Target, UniProt O27280: MDSMNVPEVLEIKRIVEESESVKTFIFSWDFRREVRPGQFVMVWDFRDEKPMSVSLIDPVRSEIGISIRRVGEFTDRVHGLSEGDLLGIRGPYGRGFELMGRDILLVGGGIGMAPLAALADEATARGMRVDALVAARTADELLFLDRLEAAGVNISTCTDDGSCGFKGFAHERLLTLEENHDMAAVCGPEPMMFQVMRILDERDVPAQLSLERYMKCAVGICGQCCLDDTGFRVCAEGPVFWSQELSRVREFGRYRRDPAGRRVPW

Starting antibody Fv, with each chain numbered sequentially: VH: QVQLVQSGAEVKKPGSSVKVSCKASGGTFSSYAISWVRQAPGQGLEWMGRIIPRFGKANYAQKFQGRVTITADKSTSTAYMELSSLRSEDTAVYYCARDSHYEGWFDPWGQGTAVTVSS VL: DIQMTQSPSSLSASVGDRVTITCRASQSISSYLSWYQQKPGKAPKLLIYAASSLQSGVPSRFSGSGSGTDFTLTITSLQPEDFATYYCQQSYDTPRTFGQGTKVEIK

The two are predicted to dock like this:
């Protein structure tokens, strides 16, 4: 039920394989519906509907791209689609990233690089200097490296297993990097984001972090996406939050809640 | 600055195979795809296929499916193209090129490897 | 496969001339089009990507325009080093395909 917004049925124009487990689905888009990096859409496969980050925003070609990792039944079905097949798209929703200054640091883990790739395109188009720390468990899960390099982004990589770049976690690599950024944008596994946020806060770098929570309505009605302590709805007040907003949230980076409401460590 | 250096010219008999190497230097081999393009004497450019070295995944033009194998060795930053069952019409210069993958343009290109197939 | 048709196949021009080369795709390719310059015995060199974006280090006398099916490469004051063969290439779909080439010769 979405009486205020219904999915528009769109044809898949192109499919780009980003990795064995990640595909970007590209659609024609009428940019009278503005889209900002960090916003999300609800993707409907005519059975289920799930939130997905926008990874490509191209007003010149009138295209958007939505990057989807294969993790379950819904995403398996979507990955089985071909160019010319149909999907429902509603949105965009949520608060996107805000750019400031001249030098930006992006820190992305896994599929969390998707909204940051869109932000990188916007930042480079504005003439900003962009540094990206791209993290994954292993080399073949590092996303968007070709696209970031082509855009002129300065890339550092890290992998848990050391198969590409620095061996270790994103926050460990961050300690060895230049500290002269006007802002940072962070998206990835929540434990990673928490550690990265702490380092950026100590360095007085303004940081924006993109959170993921369970979503049902995407317009702030059902409350399924709320954060403990503040009551922020990720779909309405986020998914992008400033680090100052998150510093008061004990849940962030420490635990999550299962469907029964029980605290579960990350 | 990325540079691609290919193996030297080869003369081959019909029915044999050729394997051309393409070594990347001065860049991040794992951050891009490598495409292979050939050019017969006096002719235009023909895309053969590409590999994404980070994933080891190769894609081929239909025309070459079954005869071409493209591989990569991340430890040496080297891509390889092997073409089998050679015929006289496979006489060409074979180029490797860094492939932007998403946008699909090619830059830089290797210097080319001349392959002559004659009896 | 997307066919790319260049015209003319060859042309003769003098230093200082304005040269225009066209490229037509058999279907819309949006702006997924690149232009290359190739001199005899050398590898192609990227000039223009995304239909109209000038590659770093390429002289500003080169420009590209168009979208959809019809594209143009323009050289606004031909120099001696510009006598070469020019190719367009689409990257909208696989296989990647090239135009037949346009040879620019000294008059």
């Amino acid at each position: 039920m979405d009486s205020m917004n219904v999915p528009e049925v769109l044809e898949i124009k192109r499919i780009v394989e980003e990795s064995e487990s990640v595909k970007t689905f590209i659609f024609s888009w009428d940019f009278r519906r503005e889209v900002r990096p960090g916003q999300f859409v609800m993707v409907w496969d005519f059975r289920d509907e799930k939130p997905m980050s926008v990874s490509l925003i191209d007003p010149v070609r009138s295209e958007i791209g939505i990057s989807i990792r294969r993790v379950g039944e819904f995403t398996d079905r979507v990955h089985g689609l071909s160019e010319g097949d149909l999907l429902g798209i509603r949105g965009p929703y949520g608060r996107g990233f805000e750019l400031m200054g001249r030098d930006i640091l992006l820190v992305g883990g896994g599929i969390g690089m998707a909204p940051l790739a869109a932000l990188a395109d916007e930042a480079t188009a504005r003439g900003m200097r962009v540094d990206a720390l791209v993290a994954a468990r292993t080399a073949d899960e590092l996303l968007f490296l070709d696209r970031l390099e082509a855009a002129g982004v300065n890339i550092s990589t890290c992998t848990d297993d050391g198969s590409c770049g620095f061996k270790g976690f994103a926050h460990e690599r961050l300690l060895t990097l230049e500290e002269n950024h006007d802002m940072a944008a962070v998206c990835g596994p929540e434990p990673m984001m928490f550690q990265v946020m702490r380092i950026l806060d100590e360095r007085d770098v303004p940081a924006q972090l993109s959170l993921e929570r369970y979503m049902k309505c995407a317009v702030g009605i059902c409350g399924q996406c709320c954060l403990d302590d503040t009551g922020f709805r990720v779909c309405a007040e986020g998914p992008v939050f400033w680090s100052q907003e998150l510093s008061r949230v004990r849940e962030f980076g420490r635990y999550r809640r299962d469907p029964a409401g029980r605290r579960v460590p990350w | 600055q990325v540079q691609l250096v290919q193996s030297g010219a080869e003369v081959k008999k019909p029915g044999s195979s050729v394997k051309v190497s393409c070594k990347a230097s001065g860049g991040t081999f794992s951050s891009y795809a490598i495409s292979w393009v050939r050019q017969a004497p006096g002719q235009g450019l023909e895309w053969m296929g590409r590999i994404i070295p980070r994933f080891g995944k190769a894609n081929y033009a239909q025309k070459f499916q079954g005869r071409v194998t493209i591989t990569a060795d991340k430890s040496t930053s080297t891509a390889y193209m092997e073409l089998s069952s050679l015929r006289s019409e496979d006489t060409a210069v074979y180029y490797c090129a860094r492939d932007s993958h998403y946008e699909g343009w090619f830059d830089p290109w290797g210097q080319g490897t001349a392959v002559t197939v004659s009896s | 496969d997307i066919q790319m048709t260049q015209s003319p196949s060859s042309l003769s021009a003098s230093v200082g001339d304005r040269v225009t080369i066209t490229c037509r795709a058999s279907q819309s390719i949006s702006s997924y089009l690149s232009w290359y310059q190739q001199k005899p015995g050398k590898a192609p060199k990227l000039l223009i990507y995304a239909a109209s974006s000038l590659q770093s280090g390429v002289p500003s006398r080169f420009s590209g325009s168009g979208s959809g099916t019809d594209f143009t490469l323009t050289i606004t004051s031909l120099q001696p080093e510009d006598f070469a063969t020019y190719y367009c290439q689409q990257s909208y779909d696989t296989p990647r395909t090239f135009g037949q080439g346009t040879k620019v010769e000294i008059k």

The structures and binding effects described here, however plausible, were computed rather than measured.

## Design 1: heavy 101 and 105

With H to Q at heavy position 101 and W to Y at heavy position 105, the predicted hold on the target tightened greatly. The starting antibody could not be placed reliably, whereas heavy Q101 now hydrogen-bonded to the backbone of target E17. Heavy Y105 made no consistent contact. The glutamine amide may have anchored CDR-H3 to this target strand, but neither mutation was tested alone. This design became the baseline.

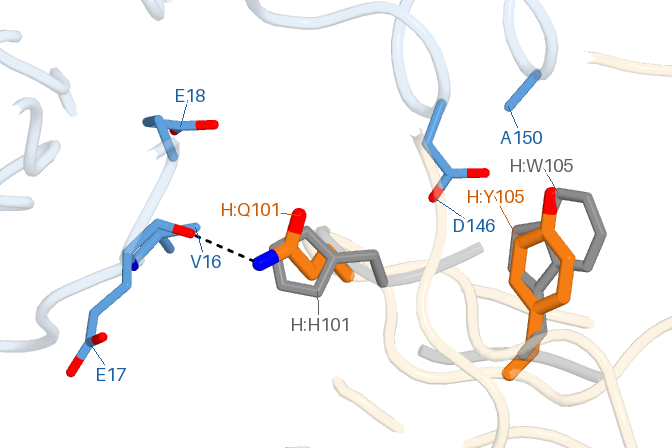
Heavy H101 to Q and W105 to Y near target E17, D146 and A150, with old side chains gray, new ones orange and target residues blue. Dashes in these pictures mark polar contacts in a single prediction; some don't hold up in repeat predictions, and the text doesn't count them.

## Design 2: heavy 28, 30 and 100

The heavy-chain mutations T to I at position 28, S to R at position 30 and S to D at position 100 were predicted to bind about as well as the baseline. Two previously idle heavy positions engaged: I28 lay against target L145 and C164, and R30 formed a salt bridge with target D140. Heavy D100 lost the serine's faint contact with target D146. Losses elsewhere, including heavy R54 against target D140, may have offset the gains. The baseline was retained.

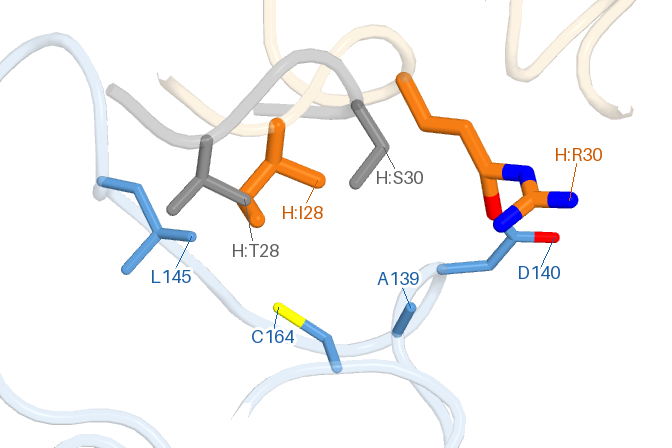
Heavy T28 to I and S30 to R, with target D140, L145 and C164.

## Design 3: heavy 30, 33 and 100

Given S to R at heavy position 30, A to Y at heavy position 33 and S to D at heavy position 100, expected binding was essentially unaltered. Heavy R30 again paired with target D140, while heavy Y33 and D100 found no stable partner. Exposed salt bridges often barely repay the cost of shedding water, which may have applied here. The baseline stood.

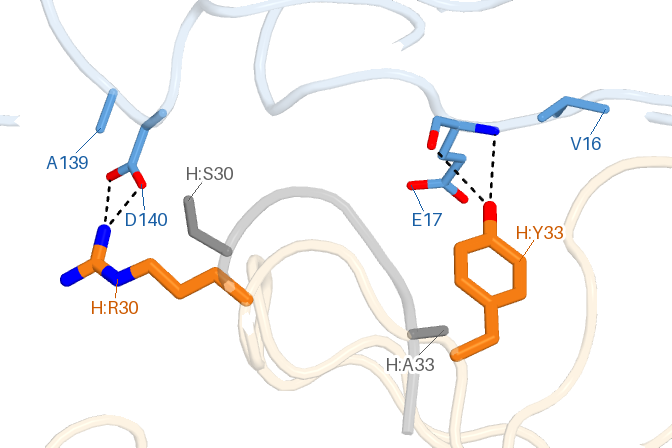
Heavy S30 to R and A33 to Y, with target V16, E17, A139 and D140.

## Design 4: heavy 30, 55 and 100

For the variant with S to R at heavy position 30, F to W at heavy position 55 and S to D at heavy position 100, predicted affinity went up. Heavy F55 had rested on target E17, S19 and E20; the tryptophan met E17 and K23. Heavy R30 only grazed target D140, and heavy D100 stayed unengaged. Heavy K74 and R98 lost salt bridges, so the contacts did not readily explain the gain. All three mutations were carried forward.

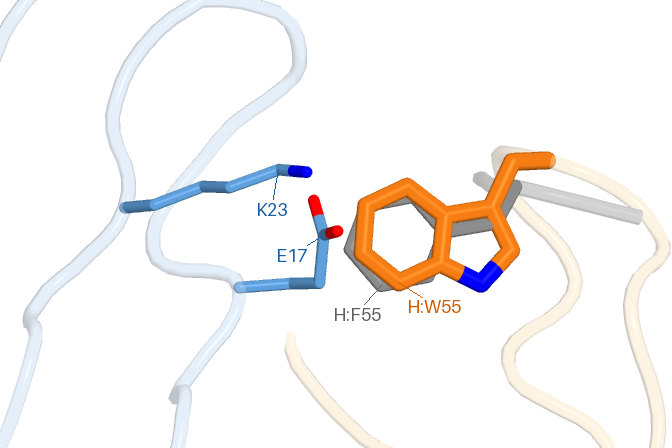
Heavy F55 to W beside target E17 and K23, with the old binder overlaid on the new pose.

## Design 5: heavy 52

After I to N at heavy position 52, computed affinity held. The asparagine preserved the isoleucine's packing against target E17 and added a hydrogen bond to it, perhaps merely replacing one made with water. The mutation was not kept.

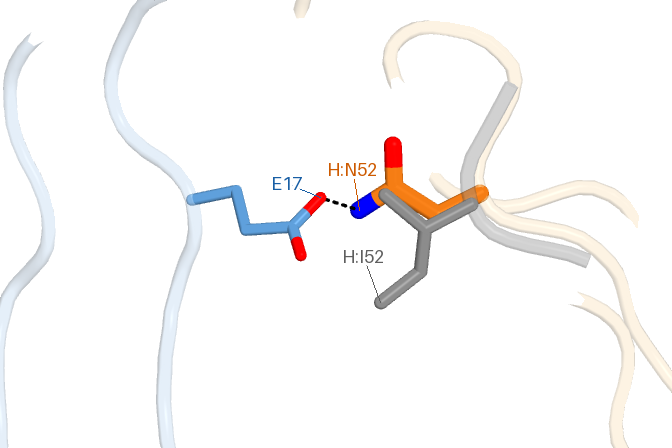
Heavy I52 to N beside target E17.

## Design 6: heavy 54

Modelled affinity after R to I at heavy position 54 stood below that of the baseline. The arginine had contacted target S19, and the isoleucine reached both S19 and E20. Removing a positive charge from this acidic neighbourhood probably cost more than the extra packing returned. Heavy R54 stayed.

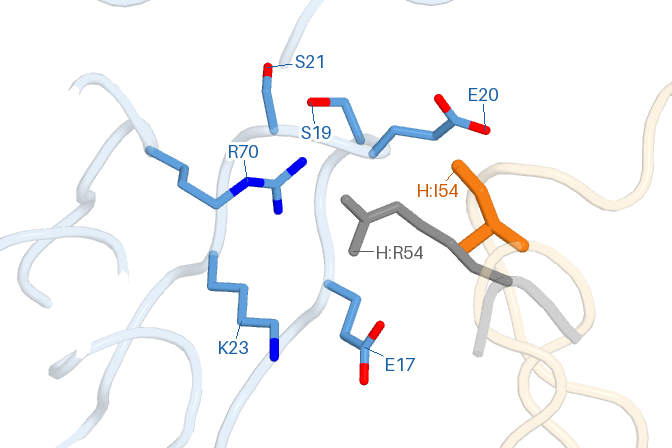
Heavy R54 to I, with target E17, S19, E20 and K23.

## Design 7: heavy 55

With W to L at heavy position 55, the predicted grip tightened. The leucine kept contact with target E17 and exchanged K23 for S19 and E20, while heavy R54 regained a hydrogen bond to the backbone of target E18. The smaller side chain may have let CDR-H2 settle closer. This design became the baseline.

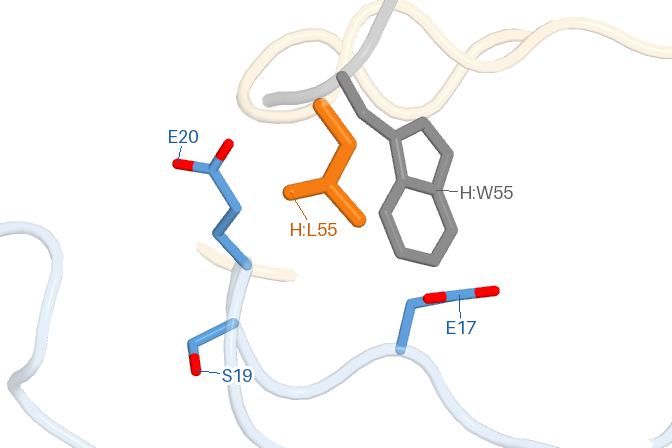
Heavy W55 to L near target E17, S19 and E20, with the old binder overlaid on the new pose.

## Design 8: heavy 55 and light 96

Relative to the baseline, L to F at heavy position 55 with R to Q at light position 96 was predicted to bind worse. The phenylalanine touched the same residues as the leucine, and light Q96 removed a positive charge from beside target R14. However, heavy R54 lost its bond to the target E18 backbone and light Y32 came away from target R14, possibly outweighing the relieved repulsion. Neither mutation was kept.

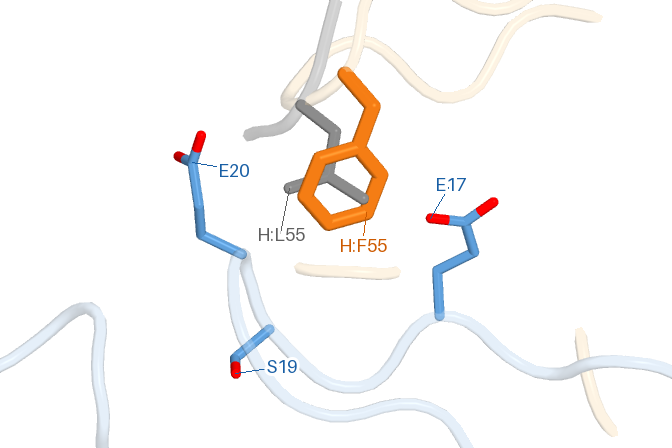
Heavy L55 to F, with target E17, S19 and E20.

## Design 9: heavy 32 and light 50

Given Y to H at heavy position 32 and A to D at light position 50, expected binding was greatly diminished. Heavy H32 added a hydrogen bond to target D146, against which the tyrosine had packed. Light D50 formed a salt bridge with target R61, which the alanine had only brushed. Meanwhile, heavy L55 and K57 lost packing against target E20 and E17, respectively. Those losses, or the cost of burying polar groups, may have been responsible. Both mutations were dropped.

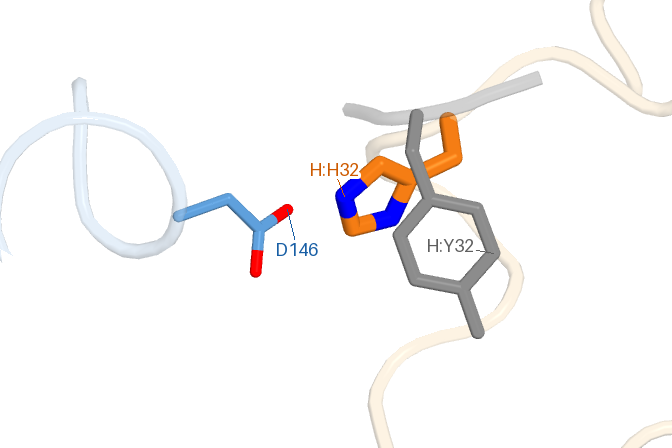
Heavy Y32 to H beside target D146.

## Design 10: heavy 55, light 31 and 92

For L to F at heavy position 55, S to N at light position 31 and Y to D at light position 92, predicted affinity went down slightly. Heavy F55 kept the leucine's partners, but heavy R54 again lost its bond to target E18. Light N31 still hydrogen-bonded to target R61, although the backbone bond disappeared. Light D92 replaced packing against target K13 with a salt bridge, at the price of probable repulsion from target E63. The baseline was unchanged.

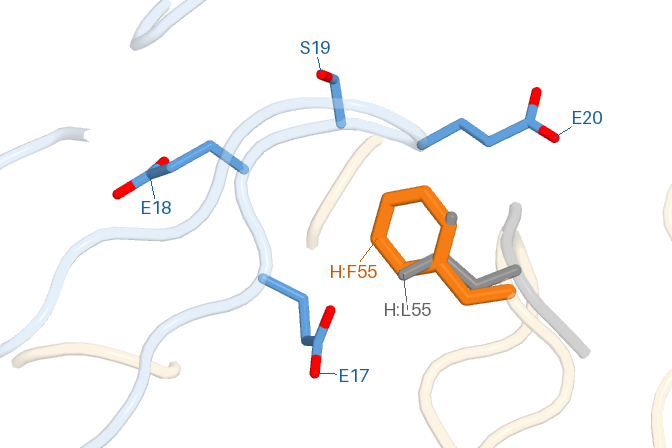
Heavy L55 to F, with target E17 through E20.

## Design 11: heavy 55 and 105

Following L to F at heavy position 55 and Y to H at heavy position 105, computed affinity held. Packing at heavy 55 was preserved, and heavy H105 gave up a marginal contact with target A150. The bond from heavy R54 to target E18 vanished here too, suggesting that its loss alone did not explain the earlier declines. Neither mutation was adopted.

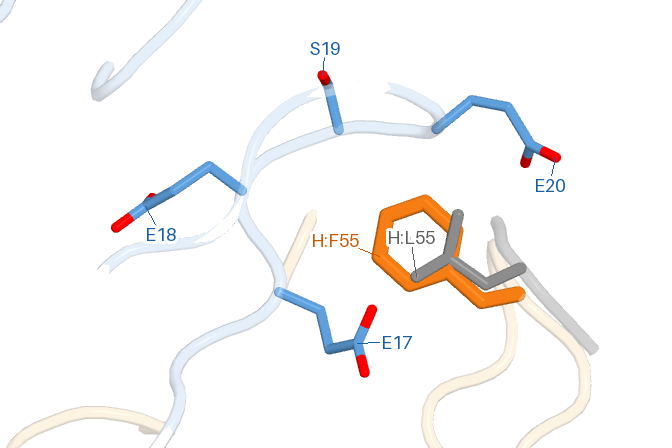
Heavy L55 to F beside target E17, E18, S19 and E20.

## Design 12: heavy 55

Predicted affinity after L to T at heavy position 55 stood above that of the baseline. The threonine touched only target S19, relinquishing E17 and E20, but heavy R54 gained hydrogen bonds to the backbone of target A139 and L142. A small polar neighbour may have given the arginine room to reach this loop, where backbone carbonyls would suit its guanidinium group. This design became the baseline.

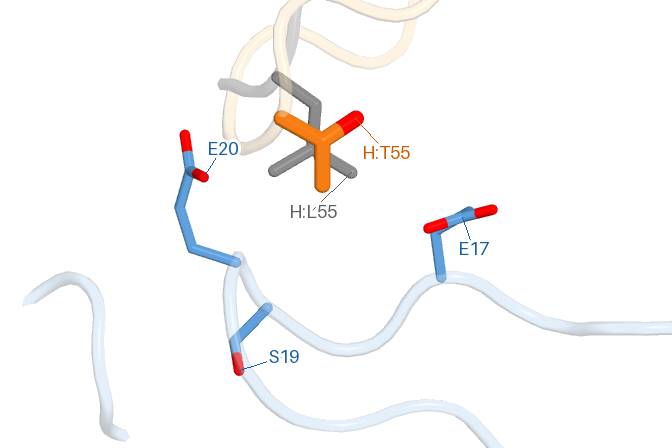
Heavy L55 to T, with target E17, S19 and E20.

## Design 13: heavy 57 and light 30

With K to R at heavy position 57 and S to N at light position 30, the modelled hold stayed about the same. Heavy R57 retained the salt bridge to target E17 but approached the like-charged target K23. Light N30 turned a glancing contact with target R61 into packing and a hydrogen bond to its backbone. These effects may have cancelled, and the baseline remained.

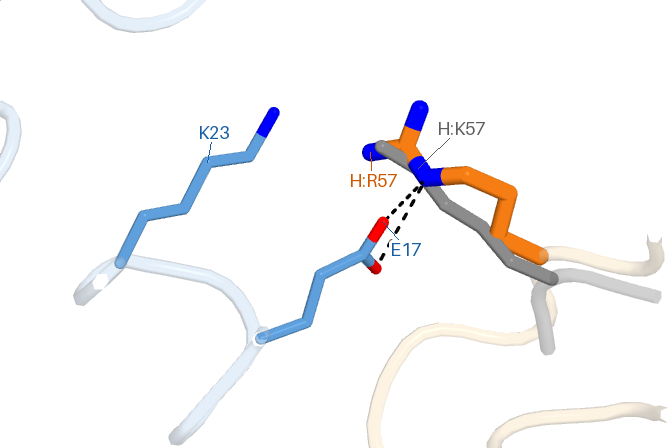
Heavy K57 to R, with target E17 and K23.

## Design 14: heavy 55 and light 50

Relative to the baseline, T to F at heavy position 55 with A to E at light position 50 was predicted to bind far worse. Heavy F55 recovered target E17 and E20, but heavy R54 lost its bonds to the backbone of target E18 and L142. Light E50 pressed against target R61 without forming a salt bridge. Either added bulk beside heavy R54 or an acid replacing the small alanine could have been responsible. Both mutations were discarded.

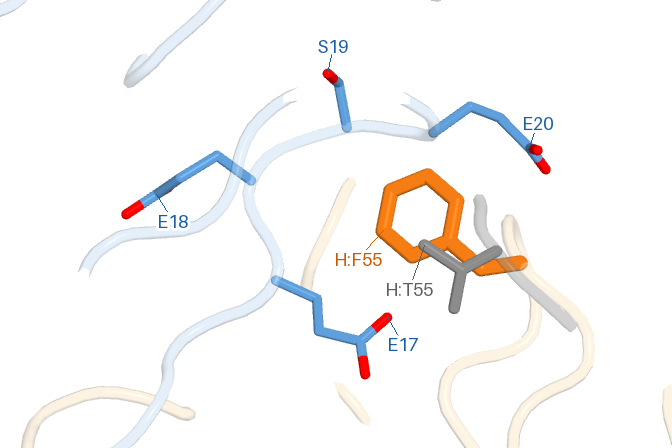
Heavy T55 to F, with target E17 through E20.

## Design 15: heavy 32

Given Y to R at heavy position 32, expected binding was sharply diminished. The tyrosine had only skimmed target D146, whereas the arginine formed a salt bridge with it. However, heavy R30 lost its packing against target D146 and its salt bridge to target E149, and heavy R54 shifted from target A139 towards E17. The new arginine apparently disturbed neighbours already serving this acidic patch. It was not kept.

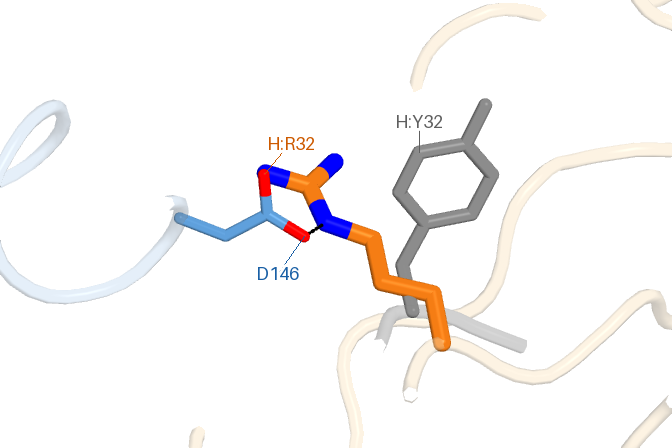
Heavy Y32 to R beside target D146.

## Final design and target preferences

Design 12 was the best overall, with predicted binding far above that of the start. It carried the new heavy-chain residues R30, T55, D100, Q101 and Y105, and an unchanged light chain.

Final sequence: VH: QVQLVQSGAEVKKPGSSVKVSCKASGGTFRSYAISWVRQAPGQGLEWMGRIIPRTGKANYAQKFQGRVTITADKSTSTAYMELSSLRSEDTAVYYCARDDQYEGYFDPWGQGTAVTVSS VL: DIQMTQSPSSLSASVGDRVTITCRASQSISSYLSWYQQKPGKAPKLLIYAASSLQSGVPSRFSGSGSGTDFTLTITSLQPEDFATYYCQQSYDTPRTFGQGTKVEIK

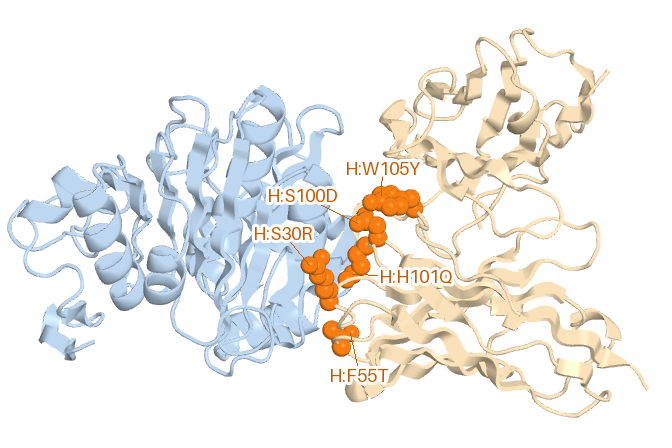
The final complex, with the target pale blue, the binder pale orange and side chains that differ from the start as orange spheres.

The predictions favored positive side chains facing the target's acids: heavy R30 at D146 and E149, heavy K57 at E17 and heavy K74 at D140. Heavy R54 bonded to the target backbone at E18, A139, D140 and L142. In CDR-H3, the amide-bearing heavy Q101 met the target E17 backbone, and aromatic heavy Y102 lay against target V16, E18, I26, L56 and R147. Acidic heavy E103, polar light S31 and aromatic light Y32 surrounded target R61.

At heavy 55, the predictions favored a small threonine over larger hydrophobic residues. They argued against isoleucine at heavy 54, arginine at heavy 32 and, less certainly because it was never tested alone, an acid at light 50. Extra salt bridges did not reliably improve predicted binding, particularly when existing contacts were lost in exchange.